# Reading a Helical Interface on a Glutaredoxin Domain

A tryptophan marks this site. It sits on a strand of a glutaredoxin domain-containing protein from *Diacronema lutheri*, with a phenylalanine beside it and acidic, basic and greasy side chains around it. The binder is an 85-residue minibinder that lays two helices, its second and third, against this surface. Nobody has measured binding here: the structures and the outcomes alike are computed predictions.

Target sequence: MGDANAGIQILVTAMGSNALQVAETRKLVDLLLNKKVTFEQIDGSSDADLRNKMWEKSGKRSYPQIFLNGEFWGDLDMIQSLVDNNEFDKTFAAYMTGPTPRNTQQE

Starting binder: MVDPEELIRRLERNIRRYERYLEETGIPELRALVPQLKYIKKKVRETAREGGDQELLREYERLRRRTSRRAEQLYEEWLEAARRQ

In silico complex, binder last:
């Protein structure tokens, strides 16, 4: 039972040869952790066969990439757009492990 | 040759249809696919304004097709499950 409908996978890289991709990977991971999203990390530098299958599905050879139930969903820019428009929480509520953020933010 | 205005019209039809599927079914994956299509529509508009790069437009059309296929599959599976209930 814990199969493709279990959630979010992200294709990331630990390779330092492209500092922007490494930094964007870190930004995505930090954002998902802060939002309490459950996800699996796939390091494309460690698993070339899986990386190549994921690149074939997305049609691009970039990092990071976000997959939902085994299908390419988007990139960091798309996630940031949802956050900027206050759409992230309702979009991904089903994939969160903690309390759903509420519009009760106070300073 | 991908026509960005035609791609936008296809995206708009997909969005309307899958918003209806989402309203009817509540499927969590559909809730993520609708914003993806809205984002793709925004990117197609930006690409058209920036010179209409055909490689990017083809990429967005491929993603639209895959997402549409997935959304239809989710709905068909939901219908089959509902009939068994």
């Amino acid at each position: 039972m814990g199969d493709a409908n279990a959630g979010i996978q992200i294709l990331v890289t630990a390779m330092g040869s492209n500092a922007l991709q490494v930094a964007e990977t870190r930004k995505l991971v930090d954002l998902l952790l802060n939002k309490k999203v459950t996800f699996e990390q796939i390091d494309g530098s460690s698993d070339a066969d899986l990386r190549n299958k994921m690149w074939e599905k997305s049609g691009k050879r970039s990092y990071p990439q976000i997959f939902l139930n085994g299908e390419f969903w988007g990139d960091l820019d798309m996630i940031q757009s949802l956050v900027d428009n206050n759409e992230f929480d309702k979009t991904f509520a089903a994939y969160m492990t903690g309390p759903t953020p509420r519009n009760t933010q106070q300073e | 040759m991908v026509d960005p205005e035609e791609l936008i019209r296809r995206l708009e039809r997909n969005i309307r249809r899958y918003e209806r599927y989402l309203e009817e079914t509540g499927i969590p994956e559909l809730r993520a696919l609708v914003p993806q299509l809205k984002y793709i529509k925004k990117k197609v508009r930006e690409t058209a304004r920036e010179g209409g790069d055909q490689e990017l437009l083809r990429e967005y059309e491929r993603l639209r097709r895959r997402t549409s296929r997935r959304a239809e599959q989710l709905y068909e599976e939901w219908l089959e499950a509902a009939r068994r209930q």

The tryptophan is the target's Trp73. In the starting model, binder Gln36 on helix 2 packs on it and on target Met78, and its side chain hydrogen-bonds to the Trp73 backbone. Nearby on helix 2, Pro28 rests on target Ala94 and Tyr95, Glu29 reaches Asn69, and Tyr39 reaches Asp77. On helix 3, Leu63 covers target Phe72 and Arg66 hydrogen-bonds to the Lys57 backbone.

Each step below edits the running best. Before reading past the edit, try to guess the outcome.

## 1. Glu29 to Asp, Lys43 to Ile

Both edits are on helix 2. Glu29 packs on target Leu68 and Asn69 and hydrogen-bonds to Asn69; Lys43 only grazes target Asp77.

Binding of this binder to the target, given Glu29 to Asp and Lys43 to Ile, is predicted to drop sharply. The running best stays as it was. The model no longer places the binder with confidence, so there are no new contacts to read. Asp is shorter than Glu and may not reach Asn69, but the pair doesn't separate the two effects.

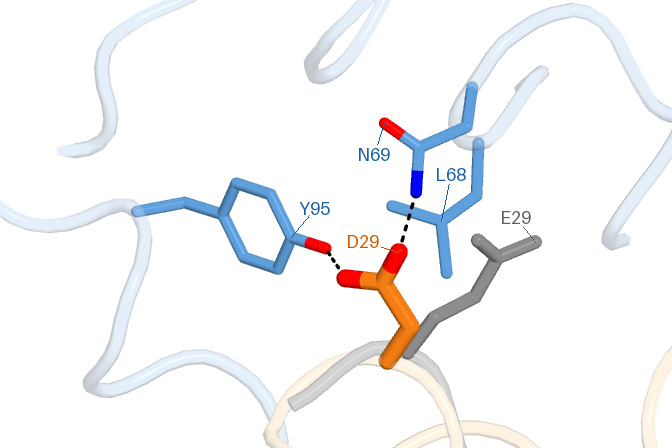
Close-up of Glu29 to Asp, with target residues Leu68, Asn69 and Tyr95; the old side chain is gray, the new one orange and the target blue. These views use one predicted model apiece and draw its polar contacts as dashes; the text follows the consensus of the predictions, so the two can differ.

## 2. Glu29 to Gln, Gln36 to Asp, Arg70 to Leu

Glu29 and Gln36 hold the contacts already described. Arg70, on helix 3, lightly touches target Asn69 and Glu71.

If these three edits are introduced into the binder, binding to the target is predicted to weaken greatly. None is kept. Again no dependable pose emerges. One plausible factor is the new negative charge at position 36, where a neutral amide had been, though any of the three could be responsible.

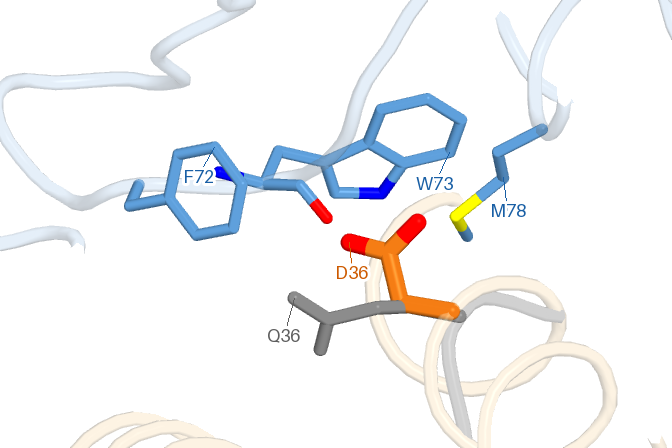
Close-up of Gln36 to Asp, laid onto the earlier design's pose, with target residues Phe72, Trp73 and Met78.

## 3. Glu59 to Asn

Glu59 is on helix 3, where it does little more than brush target Gly59 and Lys60.

On the matter of Glu59 to Asn, predicted binding improves. The edit is carried forward. The Asn59 side chain now hydrogen-bonds to the backbone of target Ser58. Elsewhere, binder Arg31 comes to rest on target Lys90, and Arg62 hydrogen-bonds to the Lys57 backbone. A small, neutral amide probably suits this stretch of exposed backbone better than a longer acid.

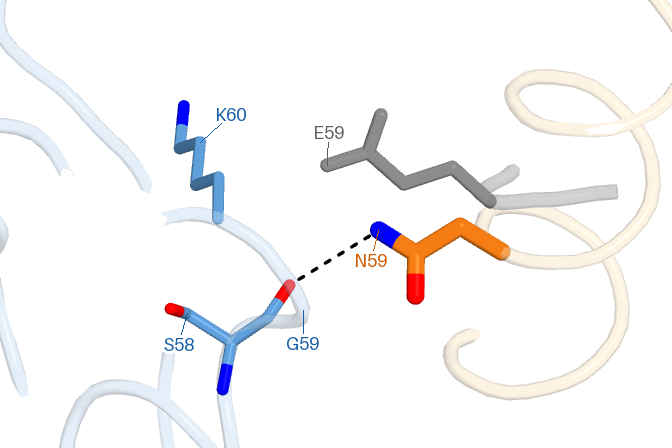
Close-up of Glu59 to Asn, with target residues Ser58, Gly59 and Lys60.

## 4. Arg31 to Ile, Arg62 to Trp

Arg31, on helix 2, packs on target Lys90. Arg62, on helix 3, hydrogen-bonds to the backbone of target Lys57.

Binding of this binder to the target, given Arg31 to Ile and Arg62 to Trp, is predicted to drop. Both arginines stay. Ile31 packs on target Thr91 instead, and Trp62 spreads over Lys57, Ser58 and Gly59. The added packing may not repay the lost hydrogen bond, though the two edits can't be judged apart.

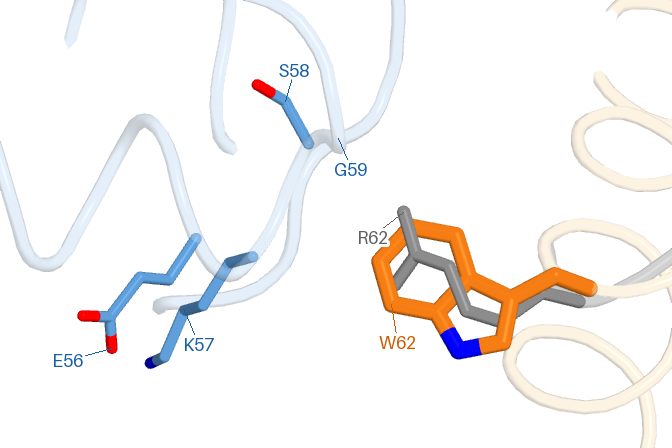
Close-up of Arg62 to Trp, with target residues Glu56, Lys57, Ser58 and Gly59.

## 5. Gln36 to Asn, Leu63 to Tyr

Gln36 now hydrogen-bonds to the backbone of both Phe72 and Trp73, and packs on Trp73 and Met78. Leu63, on helix 3, packs on Phe72.

If both edits are introduced into the binder, binding to the target is predicted to weaken greatly. Neither is kept, and the modelled pose is not trustworthy. Asn carries the same amide as Gln on a shorter chain, so reach may matter at position 36; the change at 63 clouds that reading.

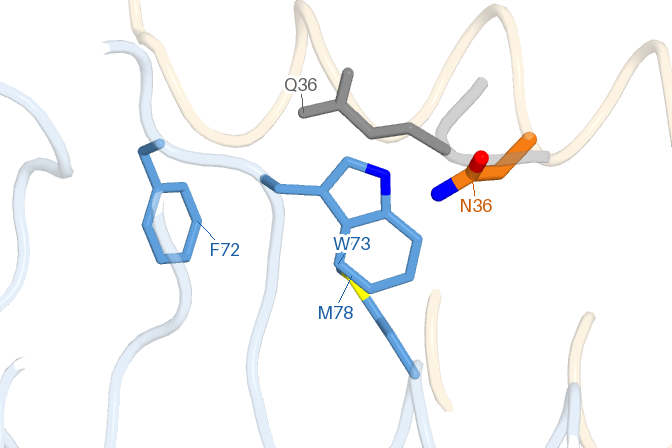
Close-up of Gln36 to Asn, with target residues Phe72, Trp73 and Met78.

## 6. Ala32 to Met, Arg66 to Gln

Ala32, on helix 2, offers only a backbone hydrogen bond to Trp73. Arg66, on helix 3, hydrogen-bonds to the Lys57 backbone and forms a salt bridge with target Glu71.

On the matter of Ala32 to Met with Arg66 to Gln, predicted binding improves, and both edits are carried forward. Met32 keeps the backbone bond and packs on Leu68, Trp73, Thr91, Phe92 and Tyr95. Gln66 hydrogen-bonds to Glu71 and packs on it, while Arg31 loses its packing on Lys90. The larger greasy side chain at 32 is a likely contributor, but the pair is not separated.

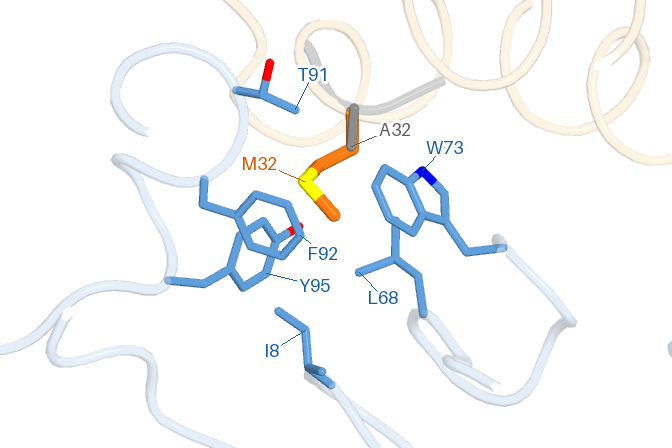
Close-up of Ala32 to Met, with target residues Ile8, Leu68, Trp73, Thr91, Phe92 and Tyr95.

## 7. Pro35 to Ala

Pro35 is on helix 2 and packs on target Thr91.

Binding of this binder to the target, given Pro35 to Ala, is predicted to stay about level. The running best keeps its proline. Ala35 lies only lightly against Trp73, Met78, Leu82 and Thr91, while Arg31 gains packing on Lys90 and Thr91. That gain may offset the smaller side chain.

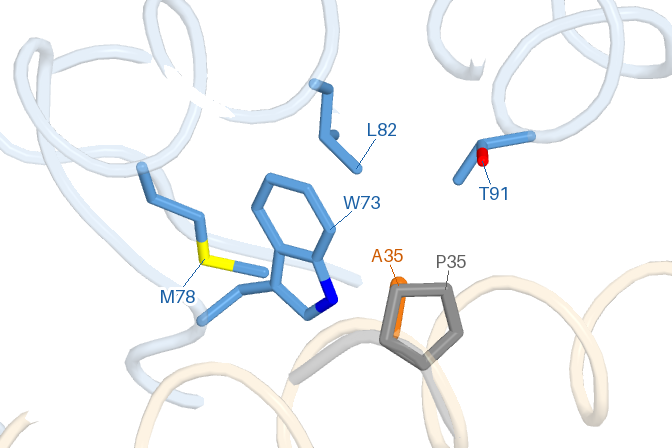
Close-up of Pro35 to Ala, with target residues Trp73, Met78, Leu82 and Thr91.

## 8. Met32 to Val, Gln36 to Gly

Met32 packs on the five residues listed in step 6. Gln36 hydrogen-bonds to the Phe72 and Trp73 backbone.

If both edits are introduced into the binder, binding to the target is predicted to weaken greatly, so neither is kept. Val32 retains all of Met32's listed contacts, and Leu33 gains Leu68. Gly36 merely skims Trp73 and Met78, and two links to Asp77 vanish: a hydrogen bond from Tyr39 and a salt bridge from Lys43. Glycine has no side chain to hydrogen-bond with, which makes position 36 the likelier source of the loss.

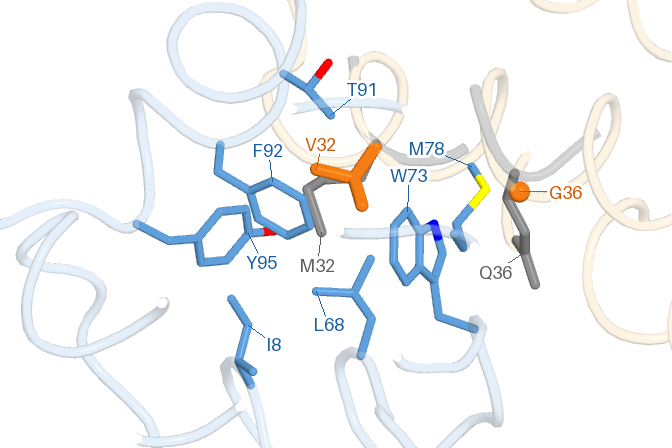
Close-up of Met32 to Val and Gln36 to Gly, with target residues Ile8, Leu68, Trp73, Met78, Thr91, Phe92 and Tyr95.

## 9. Pro28 to Arg, Leu33 to Ile, Tyr39 to Arg

All three are on helix 2. Pro28 packs on Ala94, Leu33 just meets Leu68 and Trp73, and Tyr39 hydrogen-bonds to Asp75 and Asp77 while packing on Asp77 and Met78.

On the matter of these three edits, predicted binding suffers badly, and the running best is unchanged. No reliable pose remains. Arginine's charge should favor the two aspartates, so charge alone doesn't account for the result, and the trio hides which edit does the harm.

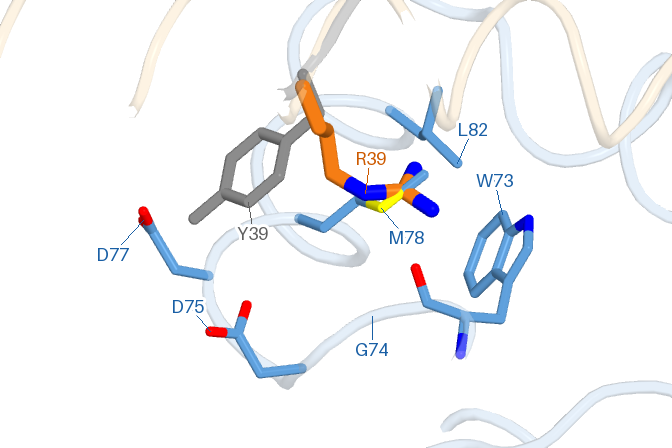
Close-up of Tyr39 to Arg, laid onto the earlier design's pose, with target residues Trp73, Gly74, Asp75, Asp77, Met78 and Leu82.

## 10. Pro35 to Tyr, Tyr39 to Leu, Arg62 to Glu

Pro35 packs on Thr91, Tyr39 bonds to Asp75 and Asp77, and Arg62 hydrogen-bonds to the Lys57 backbone.

Binding of this binder to the target, given these three edits, is predicted to drop sharply. None is kept, and the pose is again uncertain. Leucine can't replace tyrosine's hydrogen bonds to the aspartates, which may be part of the cost.

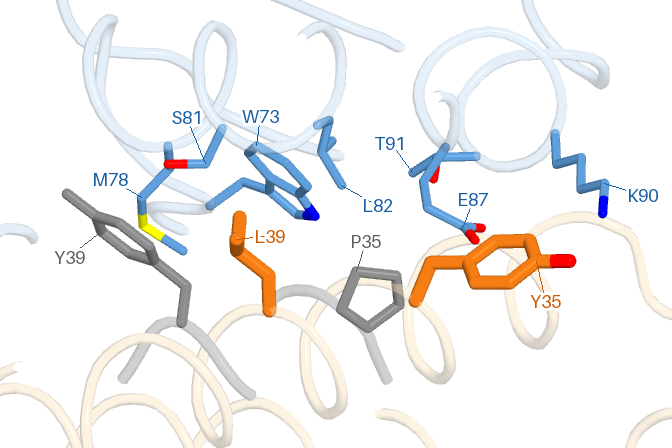
Close-up of Tyr39 to Leu and Pro35 to Tyr, with target residues Trp73, Met78, Ser81, Leu82, Glu87, Lys90 and Thr91.

## 11. Arg31 to Ser

In the running best, Arg31 has only light contact with target Lys90 and Thr91.

If Arg31 to Ser is introduced into the binder, binding to the target is predicted to weaken. Arginine stays. Yet Ser31 hydrogen-bonds to the backbone of Lys90 and Thr91 and packs on Thr91. On paper that is more contact, not less, so the contacts don't explain this result.

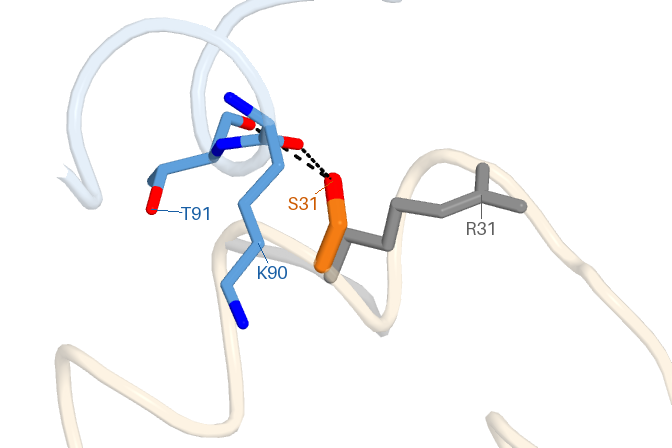
Close-up of Arg31 to Ser, with target residues Lys90 and Thr91.

## 12. Pro35 to Glu

Position 35 returns, with Pro35 still packing on Thr91.

On the matter of Pro35 to Glu, predicted binding is essentially unaffected, and the proline stays. Glu35 packs on Leu82 and Thr91 but sits near target Glu87, a like charge. Arg31 now packs on Thr91, close to the like charge of Lys90. Extra packing and charge repulsion may roughly cancel.

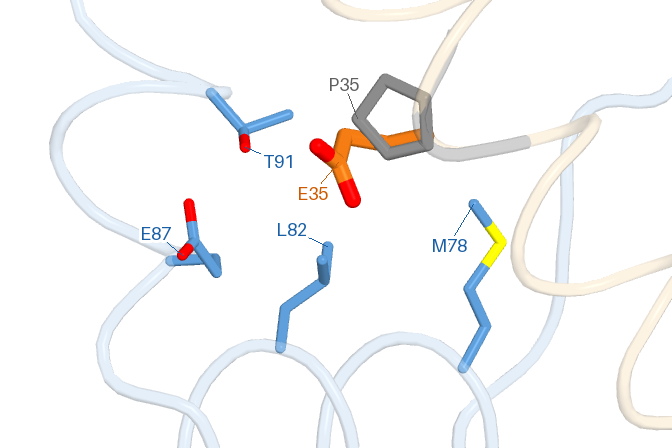
Close-up of Pro35 to Glu, with target residues Met78, Leu82, Glu87 and Thr91.

## 13. Gln66 to Met

Gln66 hydrogen-bonds to target Glu71 and packs on it.

Binding of this binder to the target, given Gln66 to Met, is predicted to stay about level, and Gln66 remains. Met66 has only slight contact with Glu71, while Arg31 regains packing on Lys90. The hydrogen bond to Glu71 is probably worth little on balance.

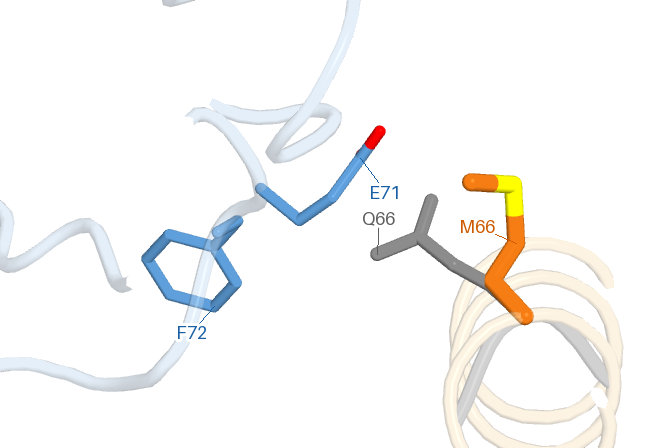
Close-up of Gln66 to Met, with target residues Glu71 and Phe72.

## 14. Gln36 to Val

This edit tests position 36 alone. Gln36 hydrogen-bonds to the Phe72 and Trp73 backbone and packs on Trp73 and Met78.

If Gln36 to Val is introduced into the binder, binding to the target is predicted to weaken greatly, and glutamine stays. Val36 still packs on Trp73 and Met78, but its hydrogen bonds are gone. Arg62 gains one to the Ser58 backbone, and Tyr39 loses one to Asp75. With the packing partners unchanged, the missing polar group is the likely reason.

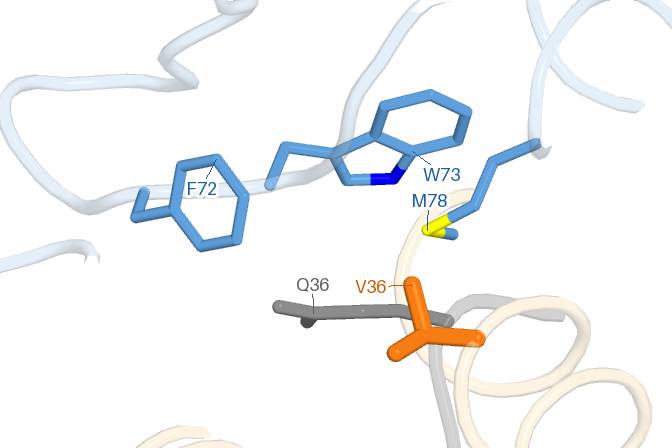
Close-up of Gln36 to Val, with target residues Phe72, Trp73 and Met78.

## 15. Glu29 to Met, Met32 to Trp, Asn59 to Ser

Glu29 packs on Leu68 and hydrogen-bonds to Asn69, Met32 fills its five-residue patch, and Asn59 hydrogen-bonds to the Ser58 backbone.

On the matter of these three edits, predicted binding suffers badly, and all are dropped. The model gives no pose worth interpreting. Tryptophan may be too bulky for the space Met32 occupies, but the other two changes could matter as much.

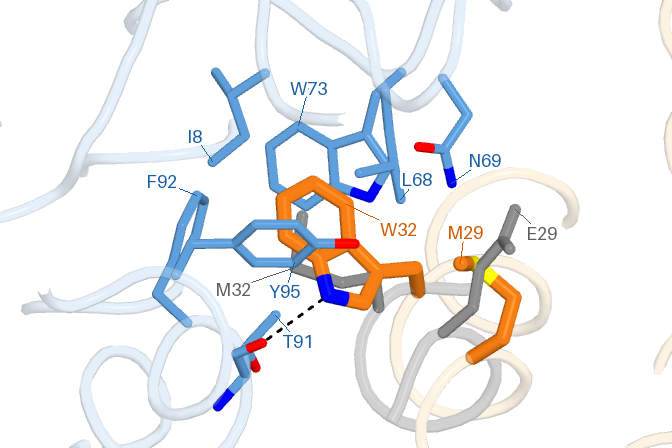
Close-up of Met32 to Trp and Glu29 to Met, with target residues Ile8, Leu68, Asn69, Trp73, Thr91, Phe92 and Tyr95.

## 16. Pro35 to Ala, Ala71 to Val, Arg83 to Ala

Pro35 packs on Thr91. Ala71 and Arg83, both on helix 3, have no steady contact with the target.

Binding of this binder to the target, given these three edits, is predicted to rise, and all three are carried forward. Ala35 makes light contact with Trp73, Met78, Leu82 and Thr91; Val71 and Ala83 still touch nothing steadily. Arg31 gains Thr91, and Glu29 loses Leu68. Pro35 to Ala alone was level in step 7, and the contacts don't explain the improvement.

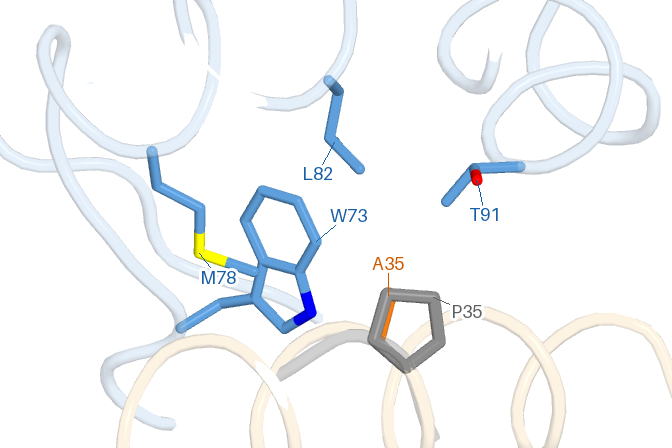
Close-up of Pro35 to Ala, with target residues Trp73, Met78, Leu82 and Thr91.

## 17. Arg31 to Met, Gln36 to Leu, Arg62 to Phe

Arg31 packs on Lys90 and Thr91 despite the like charge of Lys90. Gln36 and Arg62 hold their backbone hydrogen bonds.

If these three edits are introduced into the binder, binding to the target is predicted to weaken greatly, and none is kept. Met31 and Leu36 preserve the old packing, but Phe62 finds no steady contact. Glu29 regains Leu68, and Asn59 loses its bond to Ser58. Greasy side chains can't supply the hydrogen bonds lost at 36 and 62, a likely part of the cost.

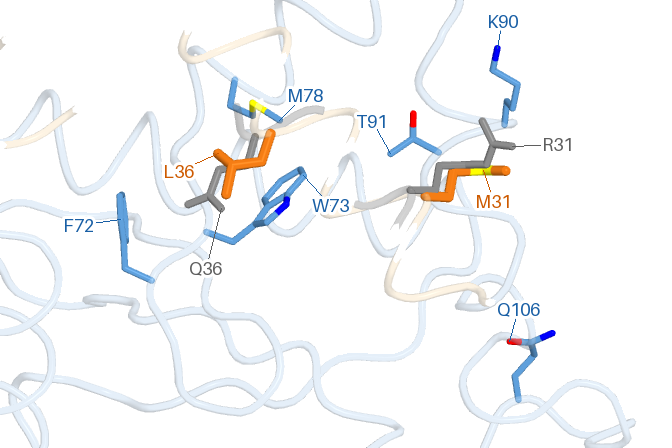
Close-up of Gln36 to Leu and Arg31 to Met, with target residues Phe72, Trp73, Met78, Lys90, Thr91 and Gln106.

## What this target wants from a binder

The overall best is the design from step 16, predicted to bind far better than the start. It carries Met32, Ala35, Asn59, Gln66, Val71 and Ala83.

Final binder: MVDPEELIRRLERNIRRYERYLEETGIPELRMLVAQLKYIKKKVRETAREGGDQELLRNYERLRRQTSRRVEQLYEEWLEAAARQ

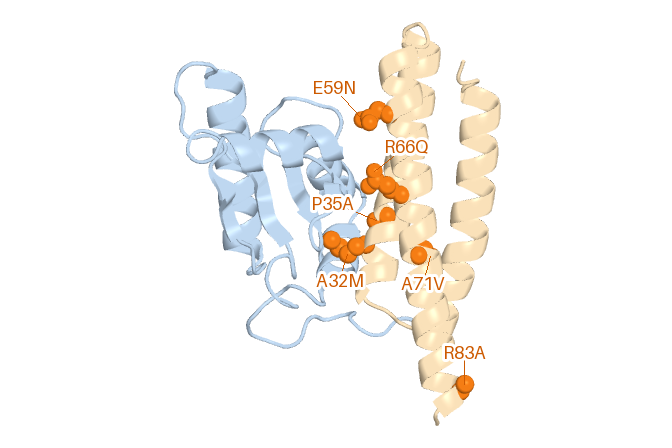
The whole final complex, target pale blue and binder pale orange, with the side chains that differ from the start as orange spheres.

The predictions favor glutamine at binder position 36 above all. It packs on Trp73 and Met78 while bonding to the strand backbone at Phe72 and Trp73. Valine alone is costly there, and Asp, Asn, Gly and Leu all sit in combinations that fall sharply.

Position 32 favors a flexible, greasy side chain against Leu68, Trp73, Thr91, Phe92 and Tyr95. Methionine arrives in a winning pair, so its share is likely rather than proven. Position 59 favors asparagine, which improves the prediction on its own by meeting the Ser58 backbone.

Arginine is the safer choice at 31, where serine alone does worse for no clear reason, and at 62, where every replacement tried belongs to a losing combination. The same caution covers Glu29, facing Asn69, and Tyr39, facing Asp77: their replacements fail only in company. Leu63 on Phe72 and Lys43 near Asp77 are also best left alone until tested singly.

Positions 35 and 66 are more forgiving: Ala or Glu at 35, and Met at 66, leave the prediction about level. What to avoid, then, is trading a side chain that bonds to the target's backbone for one that merely packs, most clearly at position 36.